User: The target is the type IV toxin-antitoxin system AbiEi family antitoxin from Corynebacterium diphtheriae.

Target sequence: MIKIYGQQAVTSARSHQKTAVLFSVRRAQVAAMILTYPWLLSESVRVIARYSGVSVGTVSNALKIFQKAGYLAETMDGHRLVNAELFLSAWARAYPTGLGADLELLRGKAQQLPPYNLEHLGVKASENAVSDHISDGQSASLYLGEETFSPKVIKELRLVKNPAGTITLRRAFWNTIDVKEIPEAIVYADLLNSDDARLWDVAQIIKAIILKRARGDWLGDQDG

Starting minibinder: MDVKILVKVLRSMRFSGIKSKEANELLDELENEKDEKKQKEILEKFEDVRDDDHKKYYKKKRKQ

Modelled complex:
């Protein structure tokens, strides 16, 4: 079958457009936070926006779009997750070329082990298989809090810019004052989208943690 | 499953703002355990401790 030049381009654009409609960069930020912290769905749009690092209008629009897609249902107090496993899977699949790519500050290689003092730089690691040795074939996603990307941070991490490198430095988009860890949905996506089957196995454990929380009633009053 | 890799990932995910002695002790135990059934039991205990820490932290913030 021979595809017509313009027709093939249109087909590819439709696939990317459908993904972009559900998970724009900003909507993907909201999704990551509500998948990790489902109790946010009973909070105000302002609270969700603060945790997600987006505008109130973005949150309002994202909640409508996710509900229409079948991932949220309305309740008396807001929304609840529906089909959380499918929602997480769709979000994680879109992450590397969507939100994850948008957050990328640098891709490279490190010549030295991540120092035990990464926290003084506001950096968190989601794929901490690198703690002893950042050697050939190991990967890490590093998230920089405090918003400032600078040459000083790059120098202290001993990163050498390299498009083929396995170390990715990204901006922590979430409110790092209220949320002290990397949200588990992001850790799941980083592990799942690595080239290492050992990390895929670990990703399934992280997924179980996320889904247990999505089904749990641990923040409801008695809830409940 | 490569338990050393798992433990490294779980240590990096420690719940911020709460120092959890129990969680870290469970990760040490998991790293040194060779029996798969016991590894699963230790992991389930770790998941419960982490979930409890998370619940206590965010329940406190919701009351503020």
């Amino acid at each position: 079958m021979i595809k017509i030049y313009g027709q093939q381009a249109v087909t590819s654009a439709r696939s990317h457009q459908k993904t972009a409609v559900l998970f724009s960069v900003r909507r993907a930020q909201v999704a990551a936070m509500i998948l990790t912290y489902p109790w946010l769905l009973s909070e105000s749009v302002r609270v969700i926006a603060r945790y997600s690092g987006v505008s109130v209008g973005t949150v309002s629009n994202a909640l409508k779009i996710f509900q229409k897609a079948g991932y949220l249902a309305e309740t008396m107090d807001g929304h609840r997750l529906v089909n959380a496993e499918l929602f997480l899977s769709a979000w994680a699949r879109a992450y590397p070329t969507g939100l994850g790519a948008d957050l990328e500050l640098l891709r490279g290689k490190a010549q030295q082990l991540p120092p035990y003092n990464l926290e003084h730089l506001g950096v968190k690691a989601s794929e901490n298989a690198v703690s002893d040795h950042i050697s050939d074939g190991q990967s890490a996603s590093l998230y920089l809090g405090e918003e400032t990307f600078s040459p000083k941070v790059i120098k202290e991490l001993r990163l050498v810019k390299n498009p083929a490198g396995t170390i990715t430095l990204r901006r922590a988009f979430w409110n790092t004052i209220d949320v002290k860890e990397i949200p588990e949905a992001i850790v799941y996506a980083d592990l799942l989208n690595s080239d290492d089957a050992r990390l895929w196995d670990v990703a399934q454990i992280i997924k179980a943690i996320i889904l247990k929380r999505a089904r749990g009633d641990w923040l409801g009053d008695q809830d409940g | 499953m490569d338990v050393k890799i798992l433990v490294k990932v779980l240590r990096s995910m420690r719940f911020s703002g709460i120092k959890s002695k129990e969680a870290n002790e469970l990760l040490d135990e998991l790293e040194n355990e060779k029996d798969e059934k016991k590894q699963k039991e230790i992991l389930e205990k770790f998941e419960d401790v982490r979930d409890d820490d998370h619940k206590k932290y965010y329940k406190k913030k919701r009351k503020q």

Model: All structures and binding outcomes here are predictions from modelled complexes, not measurements.

User: What does S16P+G17E+E47I+H54K do to the binder?

Model: It is predicted to be beneficial and becomes the reference. In the binder's loop, P16 loses serine's backbone hydrogen bond to target K180, but E17 adds a salt bridge there. On helix 3, I47 offers target I209 a hydrophobic partner, and K54 pairs with target E181 and E184. Better-matched chemistry probably helps, though no single change can be credited.

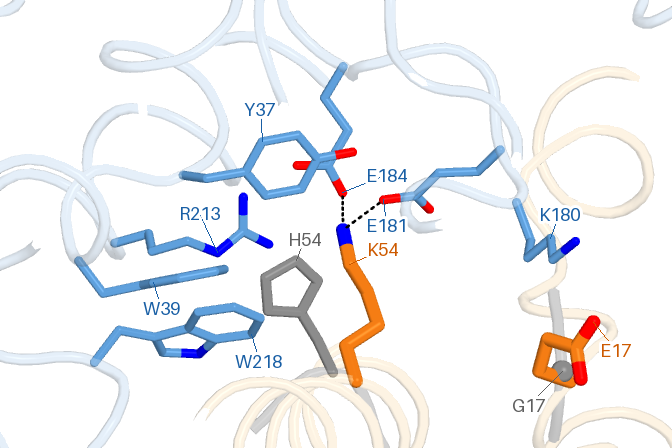
H54K and G17E near target K180, E181 and E184, with old side chains gray, new ones orange and target residues blue. Each close-up shows one of several predicted models, with close polar atoms joined by dashes; the text goes by what most predictions agree on, which may be fewer bonds.

User: And L43N+R62V?

Model: This variant is predicted to bind far worse, with no reliable placement on the target. In the reference, L43 rests against target I205, while R62 touches target W39 and pairs with target E43. Polar asparagine and short valine plausibly cannot replace them.

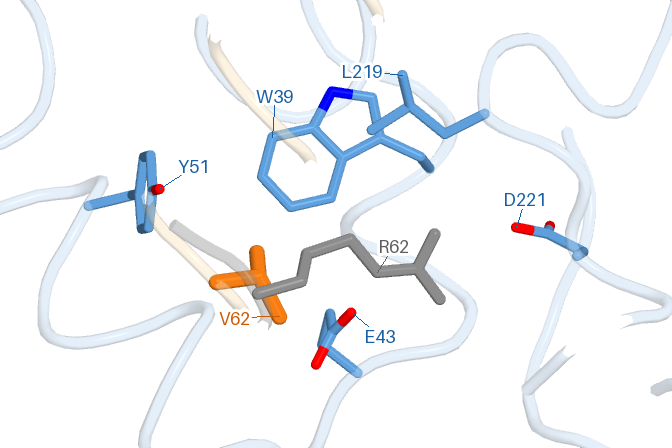
R62V laid onto the reference pose, near target W39 and E43.

User: What about E17D+R62Y?

Model: The predicted effect is neutral, so the reference stays. D17 keeps the salt bridge to target K180. Y62 gives up its own but contacts target E43, V47 and Y51, hydrogen-bonding to the last, which may compensate.

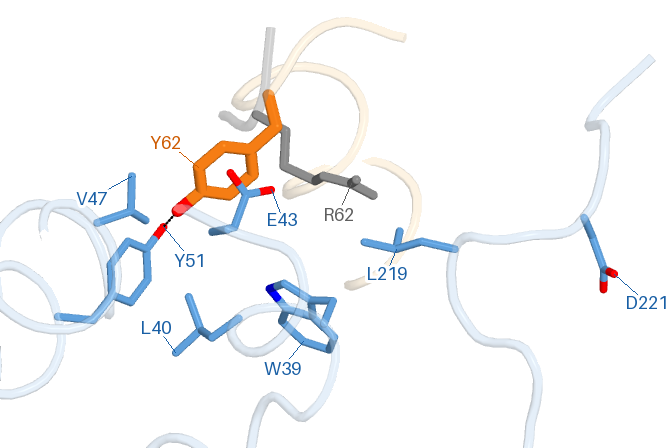
R62Y beside target E43, V47 and Y51.

User: How does I5F+M13L+I47W+R50N fare?

Model: The modelled interaction gets much weaker. F5 and W47 touch more of the target, but L13 trades target E184 and I206 for V187, and N50 loses the salt bridges to target E181 and E184. Binder M1 and L6 also lose contacts, suggesting that the added bulk fits poorly.

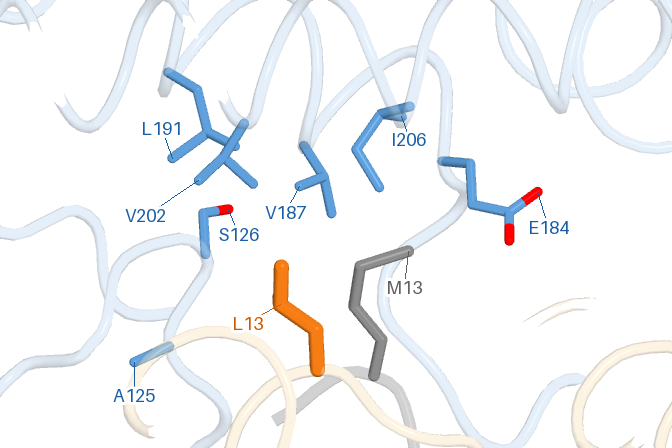
M13L among target E184, V187 and I206.

User: What happens with L43I+Y57G?

Model: It is predicted to be strongly deleterious. I43 only grazes target I205, and G57 loses the hydrogen bond to target D178's backbone. Glycine may also destabilize helix 3.

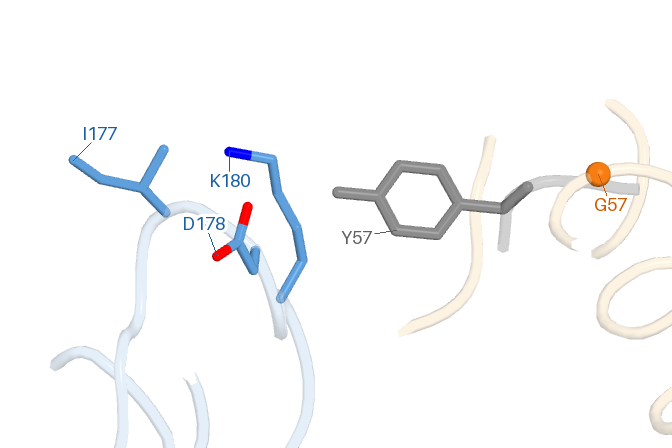
Y57G near target D178 and K180.

User: And I47M+K54Q?

Model: Predicted binding is about unchanged. M47 still covers target I209, and Q54 replaces salt bridges with hydrogen bonds to target E181, E184 and R213. A neutral polar side chain seems to serve this mixed-charge patch too.

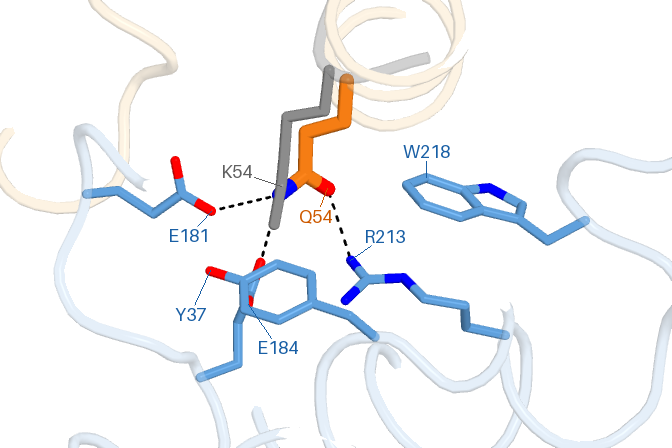
K54Q among target E181, E184 and R213.

User: What does L6Q+P16S do?

Model: The variant is predicted to bind much worse, and its position on the target is uncertain. Serine at 16 was compatible with the starting complex, so suspicion falls on Q6, which replaces a helix 1 leucine lying against hydrophobic target V202 and I205.

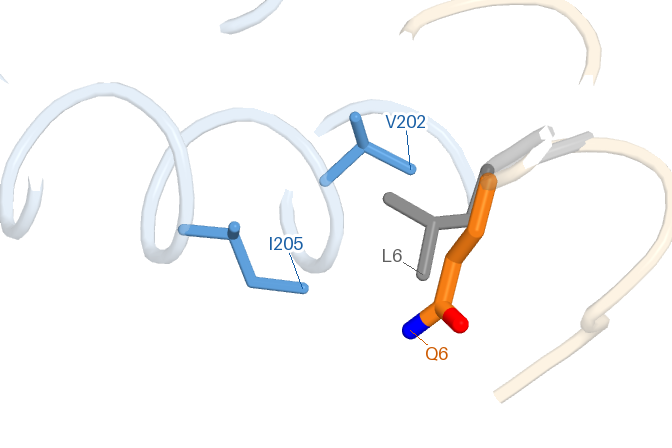
L6Q laid onto the reference pose, beside target V202 and I205.

User: How about Y57E+Y58H?

Model: The modelled interaction weakens sharply, and the binder shifts. E57 loses the bond to target D178. H58 keeps target W39 and reaches target Y51, but leaves target Y37, W218 and L219, perhaps a costly loss of packing.

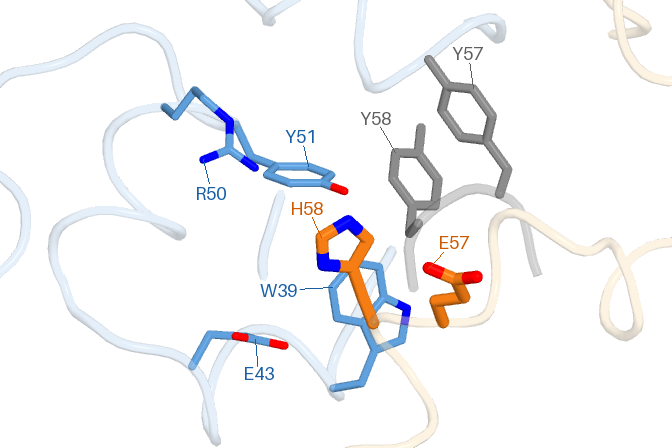
Y58H and Y57E near target W39 and Y51, with the old binder laid onto the new pose.

User: And I5Y+R62F?

Model: This pair is predicted to be deleterious. Both rings gain neighbours: target V130 and L199 for Y5, and target Y37, L40, V47 and Y51 for F62. However, the salt bridge to target E43 goes, the binder moves, and V9 leaves target L191. The extra contacts may come at the expense of overall fit.

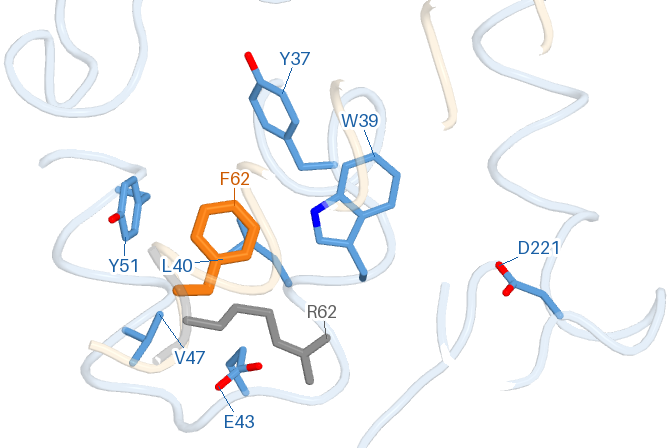
R62F among target W39, L40, E43, V47 and Y51.

User: What comes of K54R+Y58D?

Model: It is predicted to bind far worse. R54 keeps the salt bridge to target E181 but not E184. Of tyrosine's partners, D58 retains only target W39, and a small acid probably suits this aromatic surface poorly.

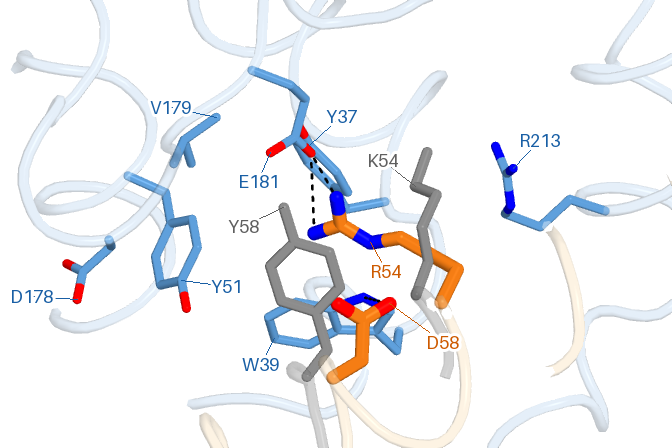
K54R and Y58D near target Y37, W39 and E181.

User: What about R50E+Y57K?

Model: The modelled interaction gets much weaker and the binder is displaced. Neither new residue holds a lasting contact. E50 may be repelled by arginine's former partners, target E181 and E184, while K57 loses the bond to target D178.

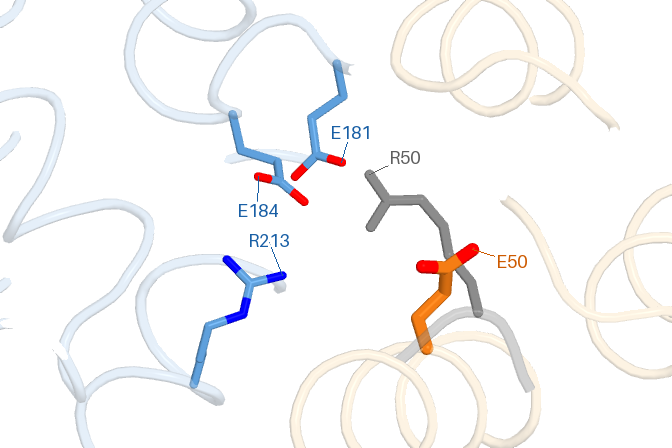
R50E near target E181, E184 and R213.

User: And L6S+V9T?

Model: The prediction is strongly deleterious. S6 hardly reaches target V202 and I205, and T9 keeps target V202 but loses E127 and L191. Hydroxyl groups likely make poor partners for this largely hydrophobic patch.

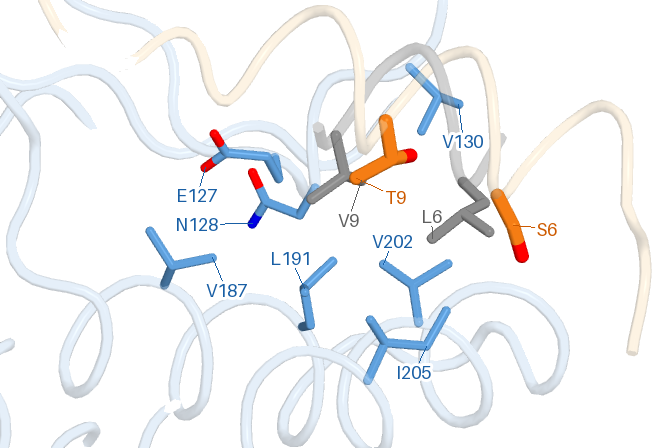
V9T and L6S near target L191, V202 and I205.

User: How does D2L+D51W compare?

Model: It is predicted to bind worse. L2 exchanges a salt bridge with target R198 for contact with target D201. W51 lies against target R213 without aspartate's charge pairing and leaves target W218. Binder M1 also loses target D201 and I205, so the N-terminus may be less well anchored.

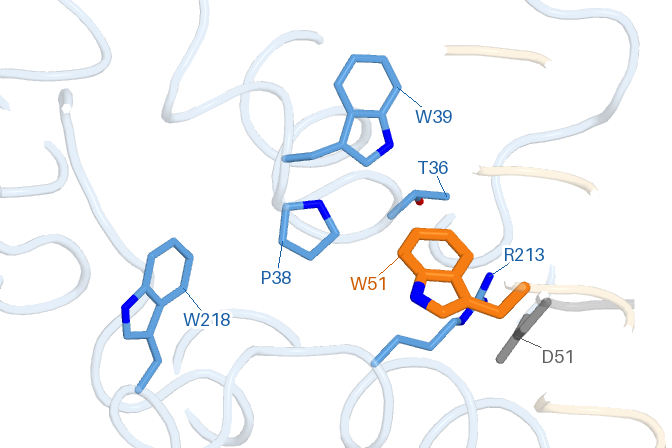
D51W near target R213 and W218.

User: What does F15K+Y57F do?

Model: It is predicted to be neutral. K15 touches target K180 as well as E181. F57 cannot hydrogen-bond to target D178 but leans on target K180, suggesting that the ring matters more than the hydroxyl.

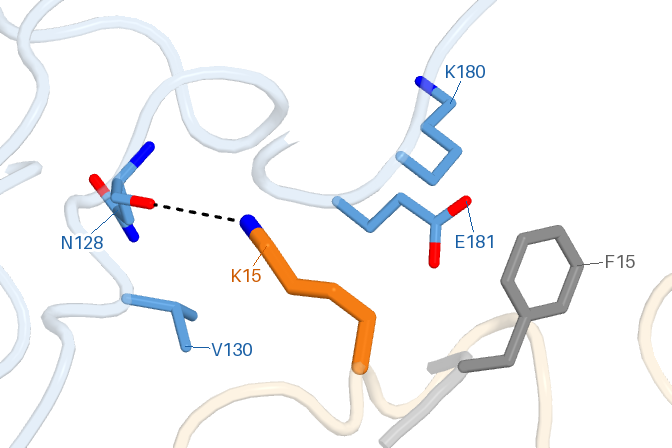
F15K beside target K180 and E181.

User: And R50W+Y58A?

Model: The modelled interaction becomes far weaker. W50 only brushes target E181, E184 and I209, with no salt bridges, and A58 keeps just target W39. New backbone hydrogen bonds from binder M13 and F15 apparently cannot compensate.

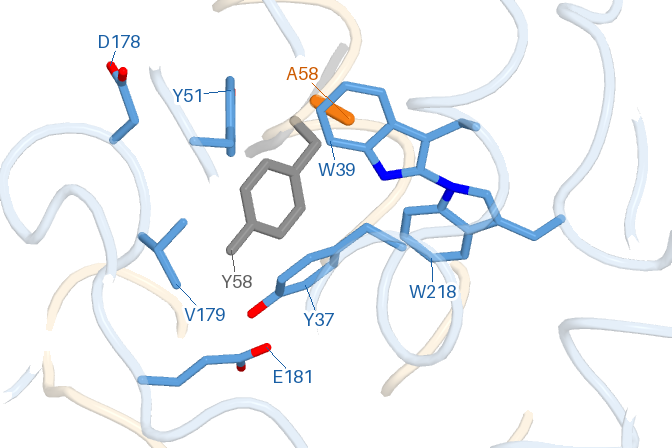
Y58A near target Y37, W39 and W218.

User: What happens with R50Y+D51L?

Model: This variant is predicted to bind better and becomes the reference. Y50 hydrogen-bonds to target E184 and lies against target I209, while L51 rests along target K212 and R213. Both give up salt bridges, but closer packing and removing the like charge beside target R213 may outweigh that. Their separate contributions are unknown.

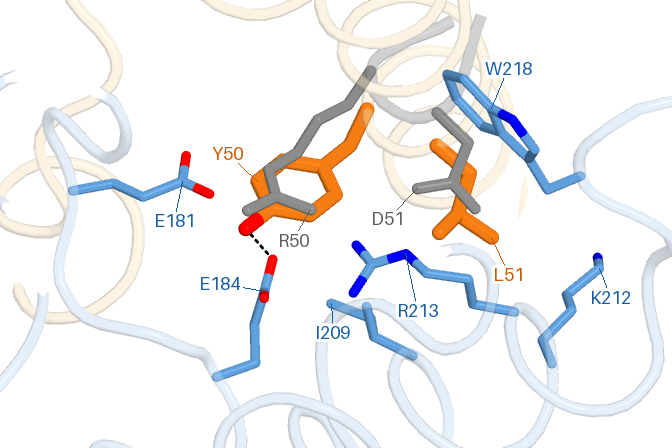
R50Y and D51L among target E184, I209, K212 and R213.

User: How about F15A+I18W?

Model: It is predicted to be beneficial and is carried forward as the reference. In the loop, A15 touches target K180 instead of E181. Where I18 had no stable contact, W18 covers target E181 and hydrogen-bonds to it. The smaller alanine may make room for the indole.

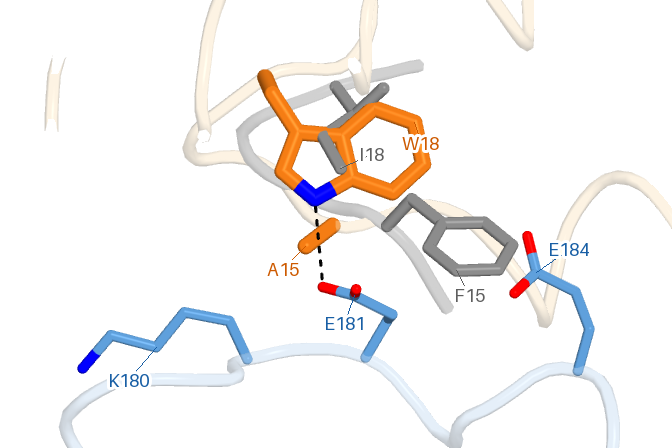
F15A and I18W beside target K180 and E181.

User: And L6V+K8A+M13Y+R62E?

Model: The modelled interaction gets much weaker. A8 gains target N128 and V130, and Y13 adds target E184 and a backbone hydrogen bond to target I182. But V6 loses target V202, W18 loses its hydrogen bond, and E62 faces the like charge of target E43. Any of these could contribute.

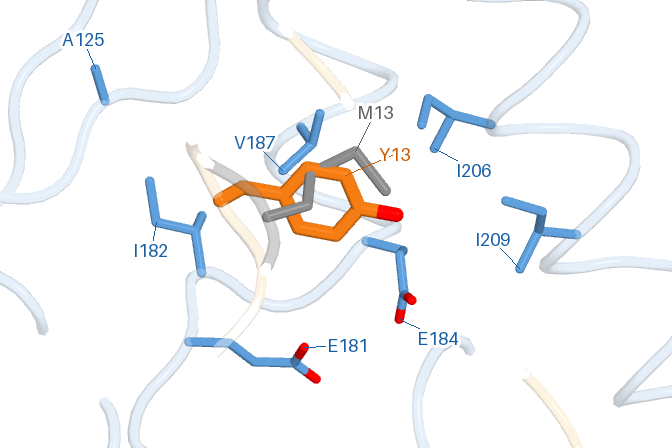
M13Y among target I182, E184, V187 and I206.

User: Which design is best overall, and what does this target want?

Model: The best carries F15A+S16P+G17E+I18W+E47I+R50Y+D51L+H54K and is predicted to bind far better than the start, with a confidently modelled interface.

Its sequence is: MDVKILVKVLRSMRAPEWKSKEANELLDELENEKDEKKQKEILEKFIDVYLDDKKKYYKKKRKQ

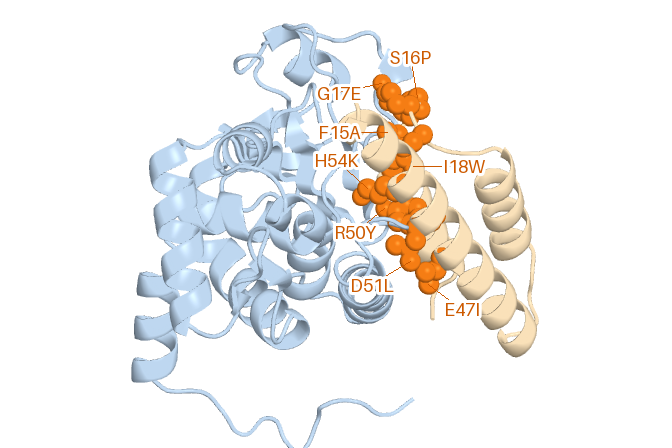
The final complex, with the target pale blue, the binder pale orange and side chains that differ from the start as orange spheres.

Because changes come in groups, each position's preference is an inference. The predictions favor hydrophobic binder residues against target L191, V202, I205, I206 and I209: L6, V9, M13, L43, and isoleucine or methionine at 47. Nearby, they favor L51 along target K212 and R213.

Around target E181 and E184, they favor side chains that both pack and donate hydrogen bonds: W18, Y50, and lysine or glutamine at 54. They also favor D2 facing target R198, Y58 against target Y37 and W39, an aromatic ring at 57, and arginine or tyrosine at 62 near target E43.

The patterns to avoid, as predicted, are smaller or polar replacements for binder L6, V9 and Y58, acids at 50 or 62 facing the target's glutamates, and bulk that adds local contacts while disturbing the rest of the interface.